How can a small protein grip a surface that mixes oily side chains with positive charges? Leucine, phenylalanine and alanine favor nonpolar company, while nearby lysines and arginines need water or a polar partner at their tips. This is the problem posed by a site on 3-hydroxyacyl-[acyl-carrier-protein] dehydratase from Anaerospora hongkongensis.

The target sequence, which may be one domain of the protein: MRSREMELLLPQRDPFLFVDELISADSREITGVMTYDTAFPFYQEYVPGKKTVPPTLLIEALVQCGGAGVNKLGITGRELWGLAALEKVRFFAAVSPGSSIKMVVQNHKLSSRLIKQSGESFCNGRRILRATWFCLKLNAALR

The starting binder, a 113-residue nanobody: DVQLVESGGGLVQPGGSLRLSCAASESIATSPYFAWYRQGPGEQRELVAVIDDEGDTIYADSVKGRFTISRDNAKNMVYLLMSNLRPEDTAVYYCNRFFSDPWGQGTQVTVSS

Predicted starting complex, target first:
Amino acid sequence: MRSREMELLLPQRDPFLFVDELISADSREITGVMTYDTAFPFYQEYVPGKKTVPPTLLIEALVQCGGAGVNKLGITGRELWGLAALEKVRFFAAVSPGSSIKMVVQNHKLSSRLIKQSGESFCNGRRILRATWFCLKLNAALR
Amino acid sequence: DVQLVESGGGLVQPGGSLRLSCAASESIATSPYFAWYRQGPGEQRELVAVIDDEGDTIYADSVKGRFTISRDNAKNMVYLLMSNLRPEDTAVYYCNRFFSDPWGQGTQVTVSS
């Protein structure tokens, strides 16, 4: 069940909003959750009968979690933010229907225009994904 | 469109230093961001450093503590000071403003013993 807060914290809307709820956020760490069920519309099925969440959408979810947390801290406003770079991406496991995912994001740089974060996703304590990324404020970049 | 021209590359021994320059054809005072990227042999282009118009910076982990990005709006210049260079830093280095700028020719940095 998606928290109504998420639409206040992120500009994305269904079917492209991939965080159900923020659990906590402070200047060092942000935690959020997502459950993938039968209503999720983007499963890939390279092997018949075996649905998985596309890895790129797992990355997007982690980045959304980070952005929502920074907004909740009052560091960002209503401006659009864009992913400027993605590095150190590693996938450890696939995510199938029925999975509940915990996302933990670390804040490395937080400013009015530039954000650096890293994060990991977990299912039942098992690591799914880790990544490091930079974001920047798009309103300034579109000038 | 603003033209951005990279220079200052060369051959250097490990542990050495270089300063790369990025000259802009027009005033950069209103440009909110500049970045340095690099592309090693057979690799994808990667972000190295970003500076905004308030002087805040972000660095890739691989270069943090060794590289410094700076800008001089009066001279229409952006710089990358590289210290304690390693063979892994060998690449063509590019500067760019994000979004819609064409890539320049870049400047080759080669770190070899």

All structures and outcomes here are computed, and no experiment backs any statement about binding. Residues are numbered sequentially along each chain, not by an antibody scheme. Each mutant is made from the running best, initially the starting nanobody, and compared with it. Mutations are always in the nanobody, whose binding loops are CDR1, CDR2 and CDR3.

## Mutant 1: T57S

Thr57 in CDR2 only grazes the target's Lys109 and Leu114. What happens when T57S removes its methyl group?

The mutant is predicted to bind about as well as the start, which remains the running best. Serine brushes the same residues, so the methyl group seems to contribute little.

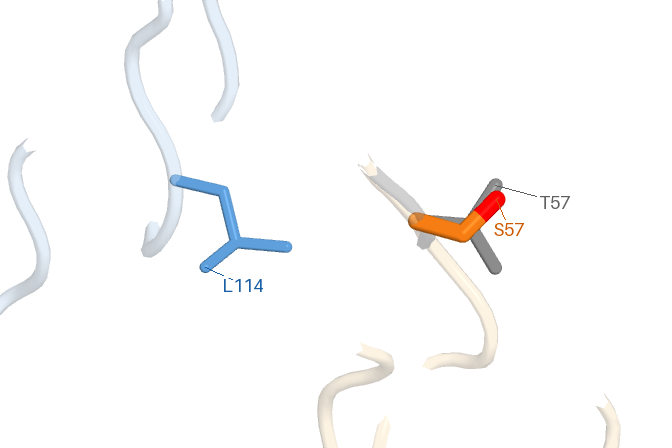
T57S near the target's Leu114, with the old side chain in gray, the new one in orange and target residues in blue. Each close-up shows one of several predicted models, with close polar atoms joined by dashes; the discussion ignores those that don't recur across predictions.

## Mutant 2: Y33N and D53Y

Tyr33 in CDR1 hydrogen-bonds to the target backbone at Arg113 and Lys137 and rests against Arg113, Leu114 and Leu136. Asp53 in CDR2 forms a salt bridge with that same arginine. How does the nanobody fare with Y33N and D53Y?

It is predicted to bind far worse, and both mutations are dropped. No reliable placement on the target emerges. Asparagine probably lacks tyrosine's reach, and the new tyrosine has no charge to offer the arginine, but the two effects cannot be separated.

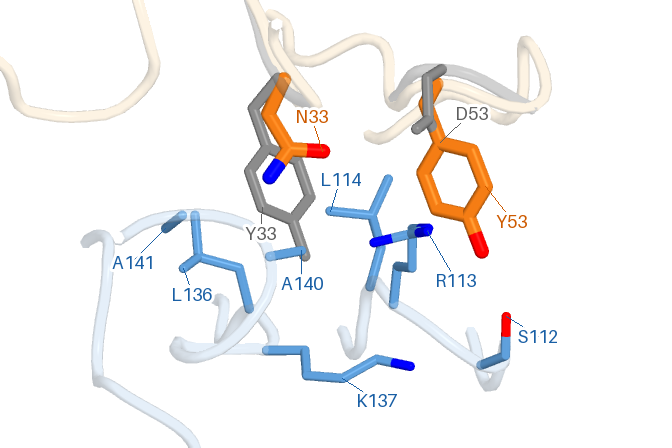
Y33N and D53Y, overlaid on the earlier pose, with target residues including Arg113, Leu114, Leu136 and Lys137.

## Mutant 3: Y33R

What does Y33R do alone, putting a long, charged hydrogen-bond donor where Tyr33 meets the target's backbone and leucines?

Predicted binding is far worse, so tyrosine stays. The mutant's position on the target is again uncertain. Arginine likely fills the ring's space poorly, and it brings positive charge close to the target's Arg113.

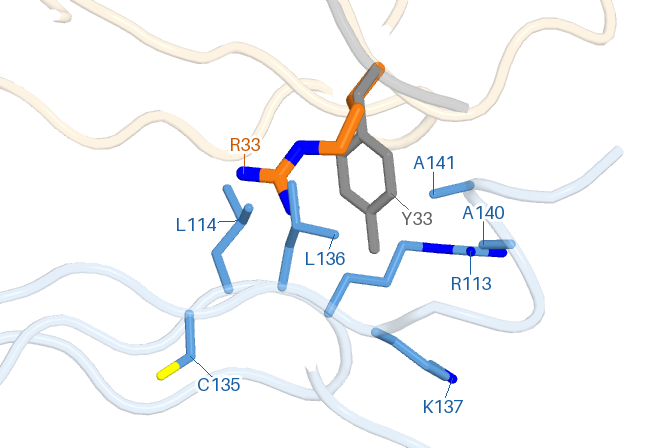
Y33R, overlaid on the earlier pose, among the target's Arg113, Leu114, Leu136 and Lys137.

## Mutant 4: P32M

Pro32 in CDR1 makes only glancing contact with the target's Arg113. What follows when P32M gives it a long, flexible side chain?

The predicted binding is essentially unchanged, and proline is kept. Methionine lies against the target's Arg113 and Ala140. The nanobody's Glu54 also reaches Arg113, while its Asp56 stops leaning on the target's Lys109. These gains and losses may offset one another.

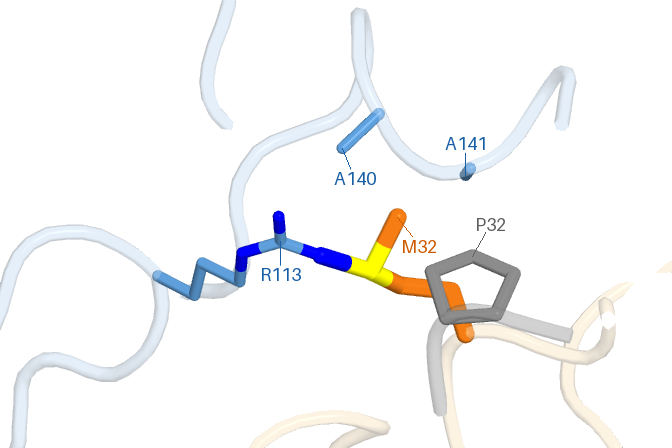
P32M beside the target's Arg113, Ala140 and Ala141.

## Mutant 5: D53G and F98G

Asp53 pairs with the target's Arg113, and Phe98 in CDR3 covers the target's Ala84 and Leu136. What is the effect of removing both side chains with D53G and F98G?

This mutant is predicted to bind worse and is set aside. Neither glycine keeps a lasting contact, although the nanobody's Phe99 picks up Ala84. The lost salt bridge, the lost nonpolar cover or looser loops could each be responsible.

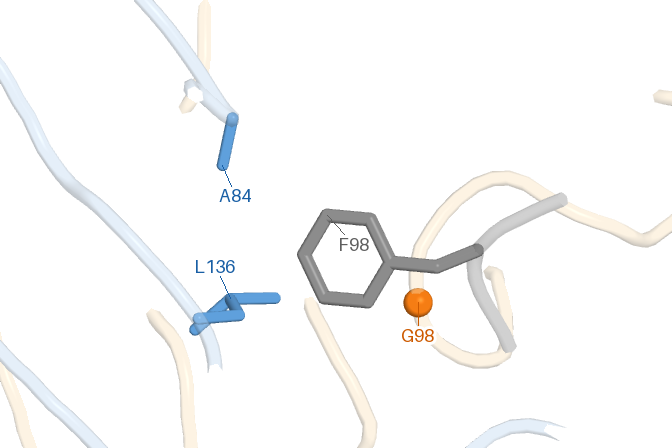
F98G with the target's Ala84 and Leu136.

## Mutant 6: I58M

Ile58 in CDR2 sits against the target's Lys109, Leu114, Ile115, Lys116 and Phe134. How does I58M, which swaps a branched side chain for an unbranched one, play out?

The mutant is predicted to bind better and becomes the running best. Methionine keeps Lys109, Leu114 and Phe134, so it touches no additional residues. Its neighbors shift, however: the backbone of Thr57 now hydrogen-bonds to the target's Lys109, and Asp56 settles against Leu114. Some nonpolar contacts of the nanobody's Asp52, Asp56 and Asp61 lapse. A more pliable side chain may let CDR2 seat more comfortably.

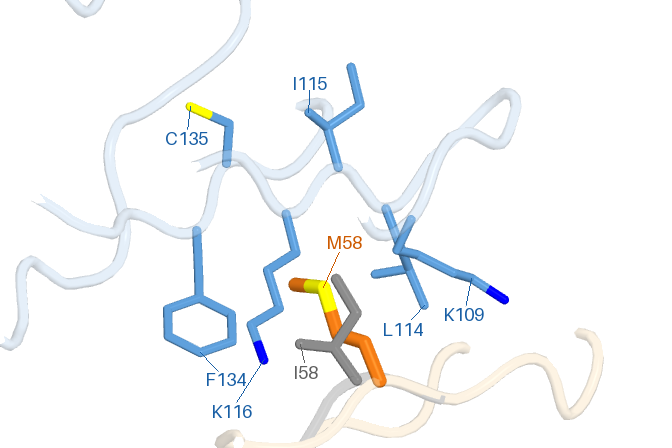
I58M among the target's Lys109, Leu114, Ile115, Lys116 and Phe134.

## Mutant 7: P32I and T57S

In the running best, Pro32 touches the target's Ala141, and Thr57 makes its backbone hydrogen bond to Lys109. What comes of combining P32I with T57S?

Together they are predicted to bind better, and both are carried forward. Ile32 nestles against the target's Arg113 and Ala140, Ser57 keeps the backbone bond, and the nanobody's Phe99 gains contact with Ala141.

T57S made no difference earlier, which hints at the isoleucine, but neither mutation is tested alone in this background. Methionine at position 32 reached the same target residues without benefit, so those contacts are not a full explanation.

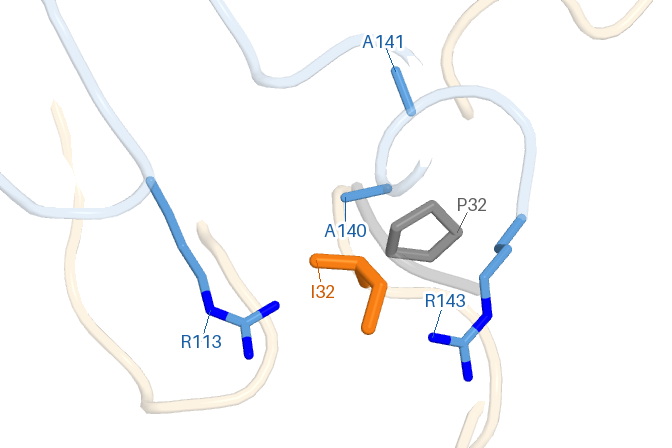
P32I with the target's Arg113, Ala140, Ala141 and Arg143.

## Mutant 8: S31I and F98V

Ser31 in CDR1 skims the target's Arg143, while Phe98 lies over Ala84 and Leu136. What happens when S31I enlarges the first and F98V shrinks the second?

The result is predicted to bind better, making this the new running best. Ile31 still only skims Arg143, and Val98 meets Leu136 and Ala141. Elsewhere in the nanobody, Val50 reaches the target's Leu136, Phe99 reaches Leu83, and Arg97 hydrogen-bonds to the backbone of Arg143.

A compact nonpolar residue at position 98 may allow CDR3 to settle closer. That fits the earlier result if glycine is too small, though neither mutant isolates this position.

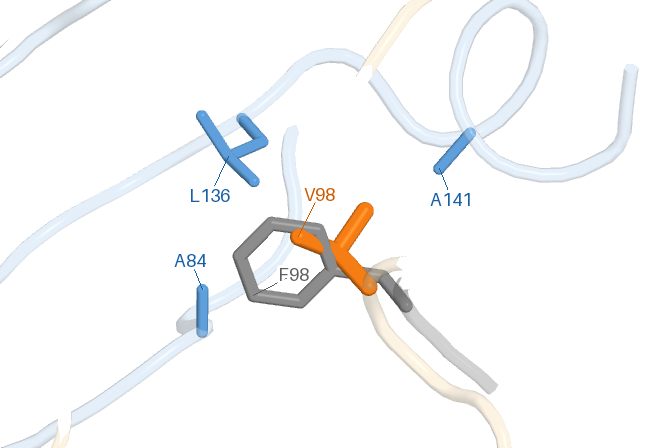
F98V with the target's Ala84, Leu136 and Ala141.

## Mutant 9: T30D

Thr30 in CDR1 has slight contact with the target's Arg143. What does T30D do by placing a negative charge there?

Binding is predicted to stay about the same, and the running best stands. Aspartate makes no persistent contact with the target. It probably remains in water, since nearby opposite charges do not necessarily form a salt bridge.

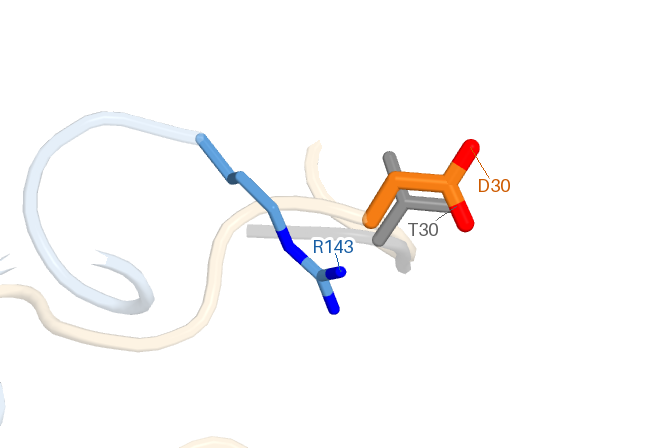
T30D near the target's Arg143.

## Mutant 10: Y33L

Tyr33 still bonds to the target backbone at Arg113 and Lys137, and its contacts now extend from Arg113, Leu114 and Leu136 to Ala140 and Ala141. How does the purely nonpolar replacement Y33L compare?

It is predicted to bind far worse and is not kept. Leucine retains only Leu136, and a new salt bridge from the nanobody's Glu54 to Arg113 does not compensate. Oiliness alone appears insufficient at a position where tyrosine offers both a broad ring and hydrogen bonding.

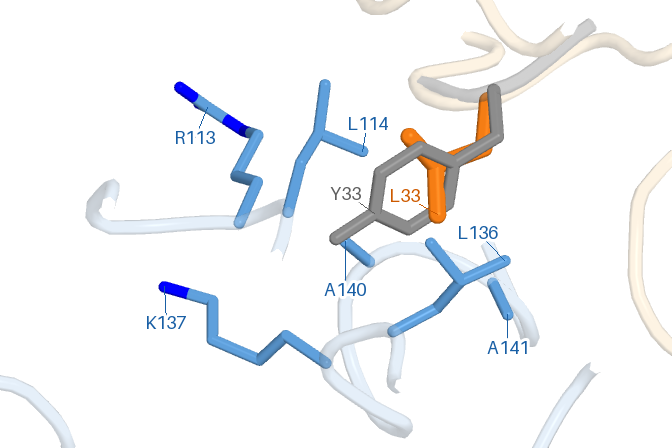
Y33L amid the target's Arg113, Leu114, Leu136, Lys137, Ala140 and Ala141.

## Mutant 11: I32W and V50D

Ile32 rests on the target's Arg113 and Ala140, and Val50 in CDR2 touches Leu136. What do I32W and V50D bring about?

The pair is predicted to bind far worse, so the running best is unchanged. The modelled complex has no dependable arrangement. Tryptophan may be too bulky, or aspartate may be costly to bury beside a leucine, or both.

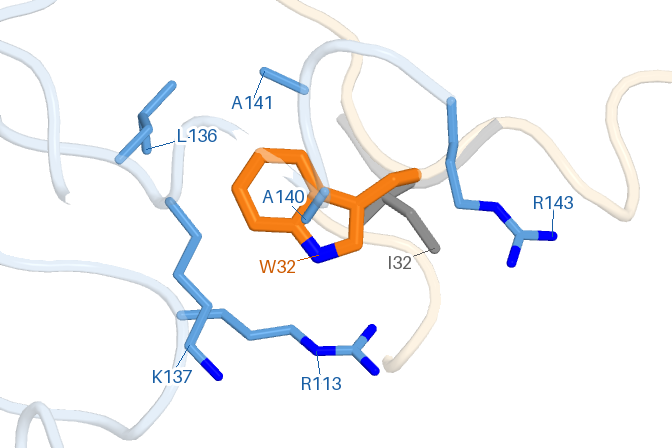
I32W, overlaid on the earlier pose, with target residues including Arg113, Ala140 and Ala141.

## Mutant 12: D53G and R97W

Asp53 holds its salt bridge to the target's Arg113, and Arg97 in CDR3 bonds to the backbone of Arg143. How does the interface respond to D53G with R97W?

Far worse binding is predicted, and neither mutation is retained. The nanobody cannot be placed with any certainty. Losing both polar links while adding a large ring is a plausible cause. Both mutants containing D53G have fared worse, but each carries a second mutation.

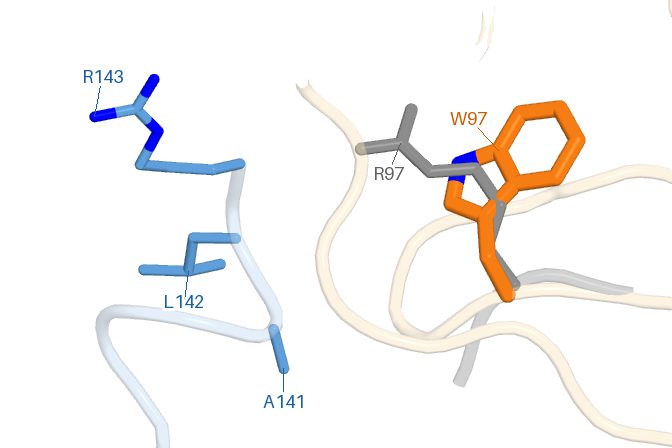
R97W, overlaid on the earlier pose, near the target's Ala141, Leu142 and Arg143.

## Mutant 13: Y33K and D52S

Tyr33 bridges the target backbone at Arg113 and Lys137, and Asp52 in CDR2 lies alongside Arg113. What is the outcome of Y33K with D52S?

This mutant is predicted to bind far worse and is discarded. It has no well-defined position on the target. As with arginine earlier, lysine replaces the ring with a positive chain near Arg113, which may be enough to explain the result. The share due to serine is unknown.

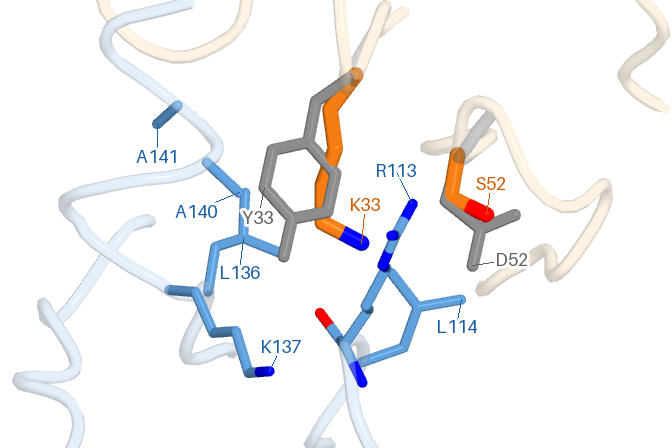
Y33K and D52S, overlaid on the earlier pose, with the target's Arg113, Leu114, Leu136 and Lys137.

## Mutant 14: F34L

Phe34 in CDR1 follows Tyr33 in the chain and has no sustained contact with the target. What does F34L change?

The prediction is for about equal binding, and phenylalanine stays. Leucine also keeps clear of the target, while the nanobody's Val50 loses touch with Leu136. Position 34 seems to tolerate this exchange of nonpolar residues.

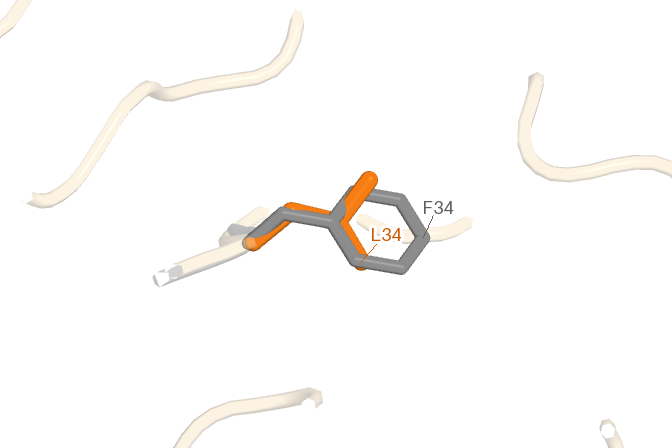
F34L, with no target residue near enough to be drawn.

## Mutant 15: T30Y and Y33T

Thr30 grazes the target's Arg143, while Tyr33 bonds to the target backbone and contacts Arg113, Leu114, Leu136, Ala140 and Ala141. What happens when T30Y and Y33T exchange the two side chains?

The exchange is predicted to bind far worse and is not adopted. Tyr30 merely grazes Arg143 in turn. Thr33 makes only faint contacts and loses the backbone bonds. The nanobody's Glu54 gains a salt bridge to Arg113, but its Arg97 lets go of Arg143. Threonine's hydroxyl probably sits on too short a stalk, consistent with the other replacements at position 33, though it is not tested alone.

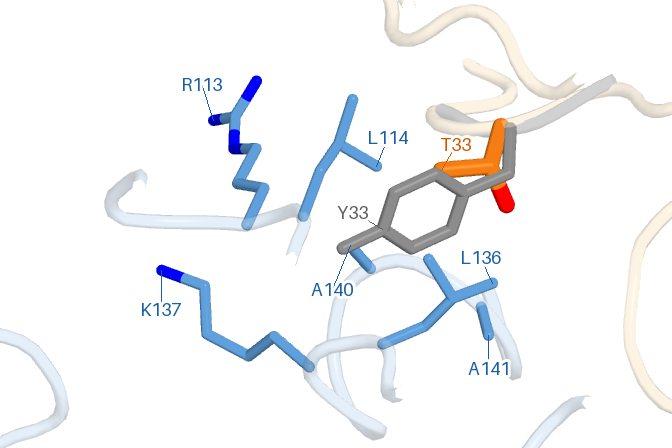
Y33T among the target's Arg113, Leu114, Leu136, Lys137, Ala140 and Ala141.

## The final design and its site

The best design overall is mutant 8, which carries S31I, P32I, T57S, I58M and F98V. It is predicted to bind far better than the start, and its interface is modelled with confidence.

The final sequence: DVQLVESGGGLVQPGGSLRLSCAASESIATIIYFAWYRQGPGEQRELVAVIDDEGDSMYADSVKGRFTISRDNAKNMVYLLMSNLRPEDTAVYYCNRVFSDPWGQGTQVTVSS

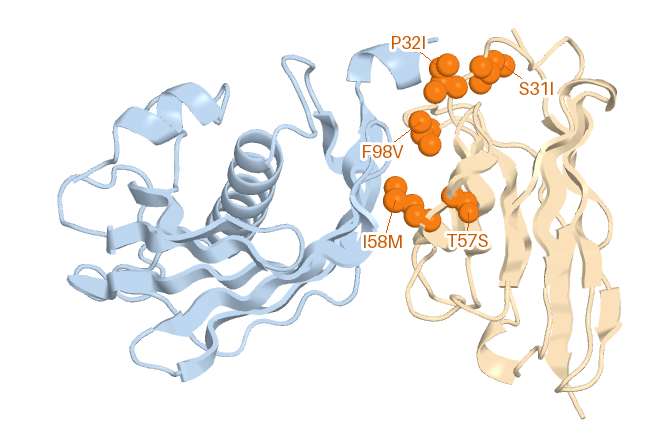
The final complex, with the target in pale blue, the nanobody in pale orange and the side chains that differ from the start as orange spheres.

Above all, the predictions favor tyrosine at nanobody position 33, where it combines a ring against the target's Leu114 and Leu136 with hydrogen bonds to the backbone of Arg113 and Lys137. Every mutant that replaces it is predicted to bind far worse, including the single mutations to arginine and leucine.

Around it, they favor nonpolar side chains of moderate size. Flexible Met58 lies against the target's Leu114, Phe134 and neighboring lysines, and is the only gain traced to a single mutation. Ile32 and Val98, each introduced as part of a pair, meet the target's Ala140 and its Leu136 and Ala141, respectively. The nanobody's Leu47 and Phe99, never varied, cover the target's Ala85 and Phe134 and the patch around Leu83 and Leu138.

The favored design also answers the target's positive charges with aspartates: Asp53 for Arg113, Asp56 for Lys109, and Asp61 for Lys88 and Lys116. Ser57 and Tyr59 hydrogen-bond through their backbones to the target's Lys109 and Lys116, and Arg97 bonds to the backbone of Arg143. None of these polar links is removed in isolation, so their individual worth is uncertain.

The predictions argue against short or positively charged side chains at nanobody position 33. On the weaker evidence of paired mutations, they also discourage glycine at 53 or 98, tryptophan at 32 or 97, and a charge at 50. The single mutations at positions 30 and 34, which have little or no contact with the target, offer no predicted gain.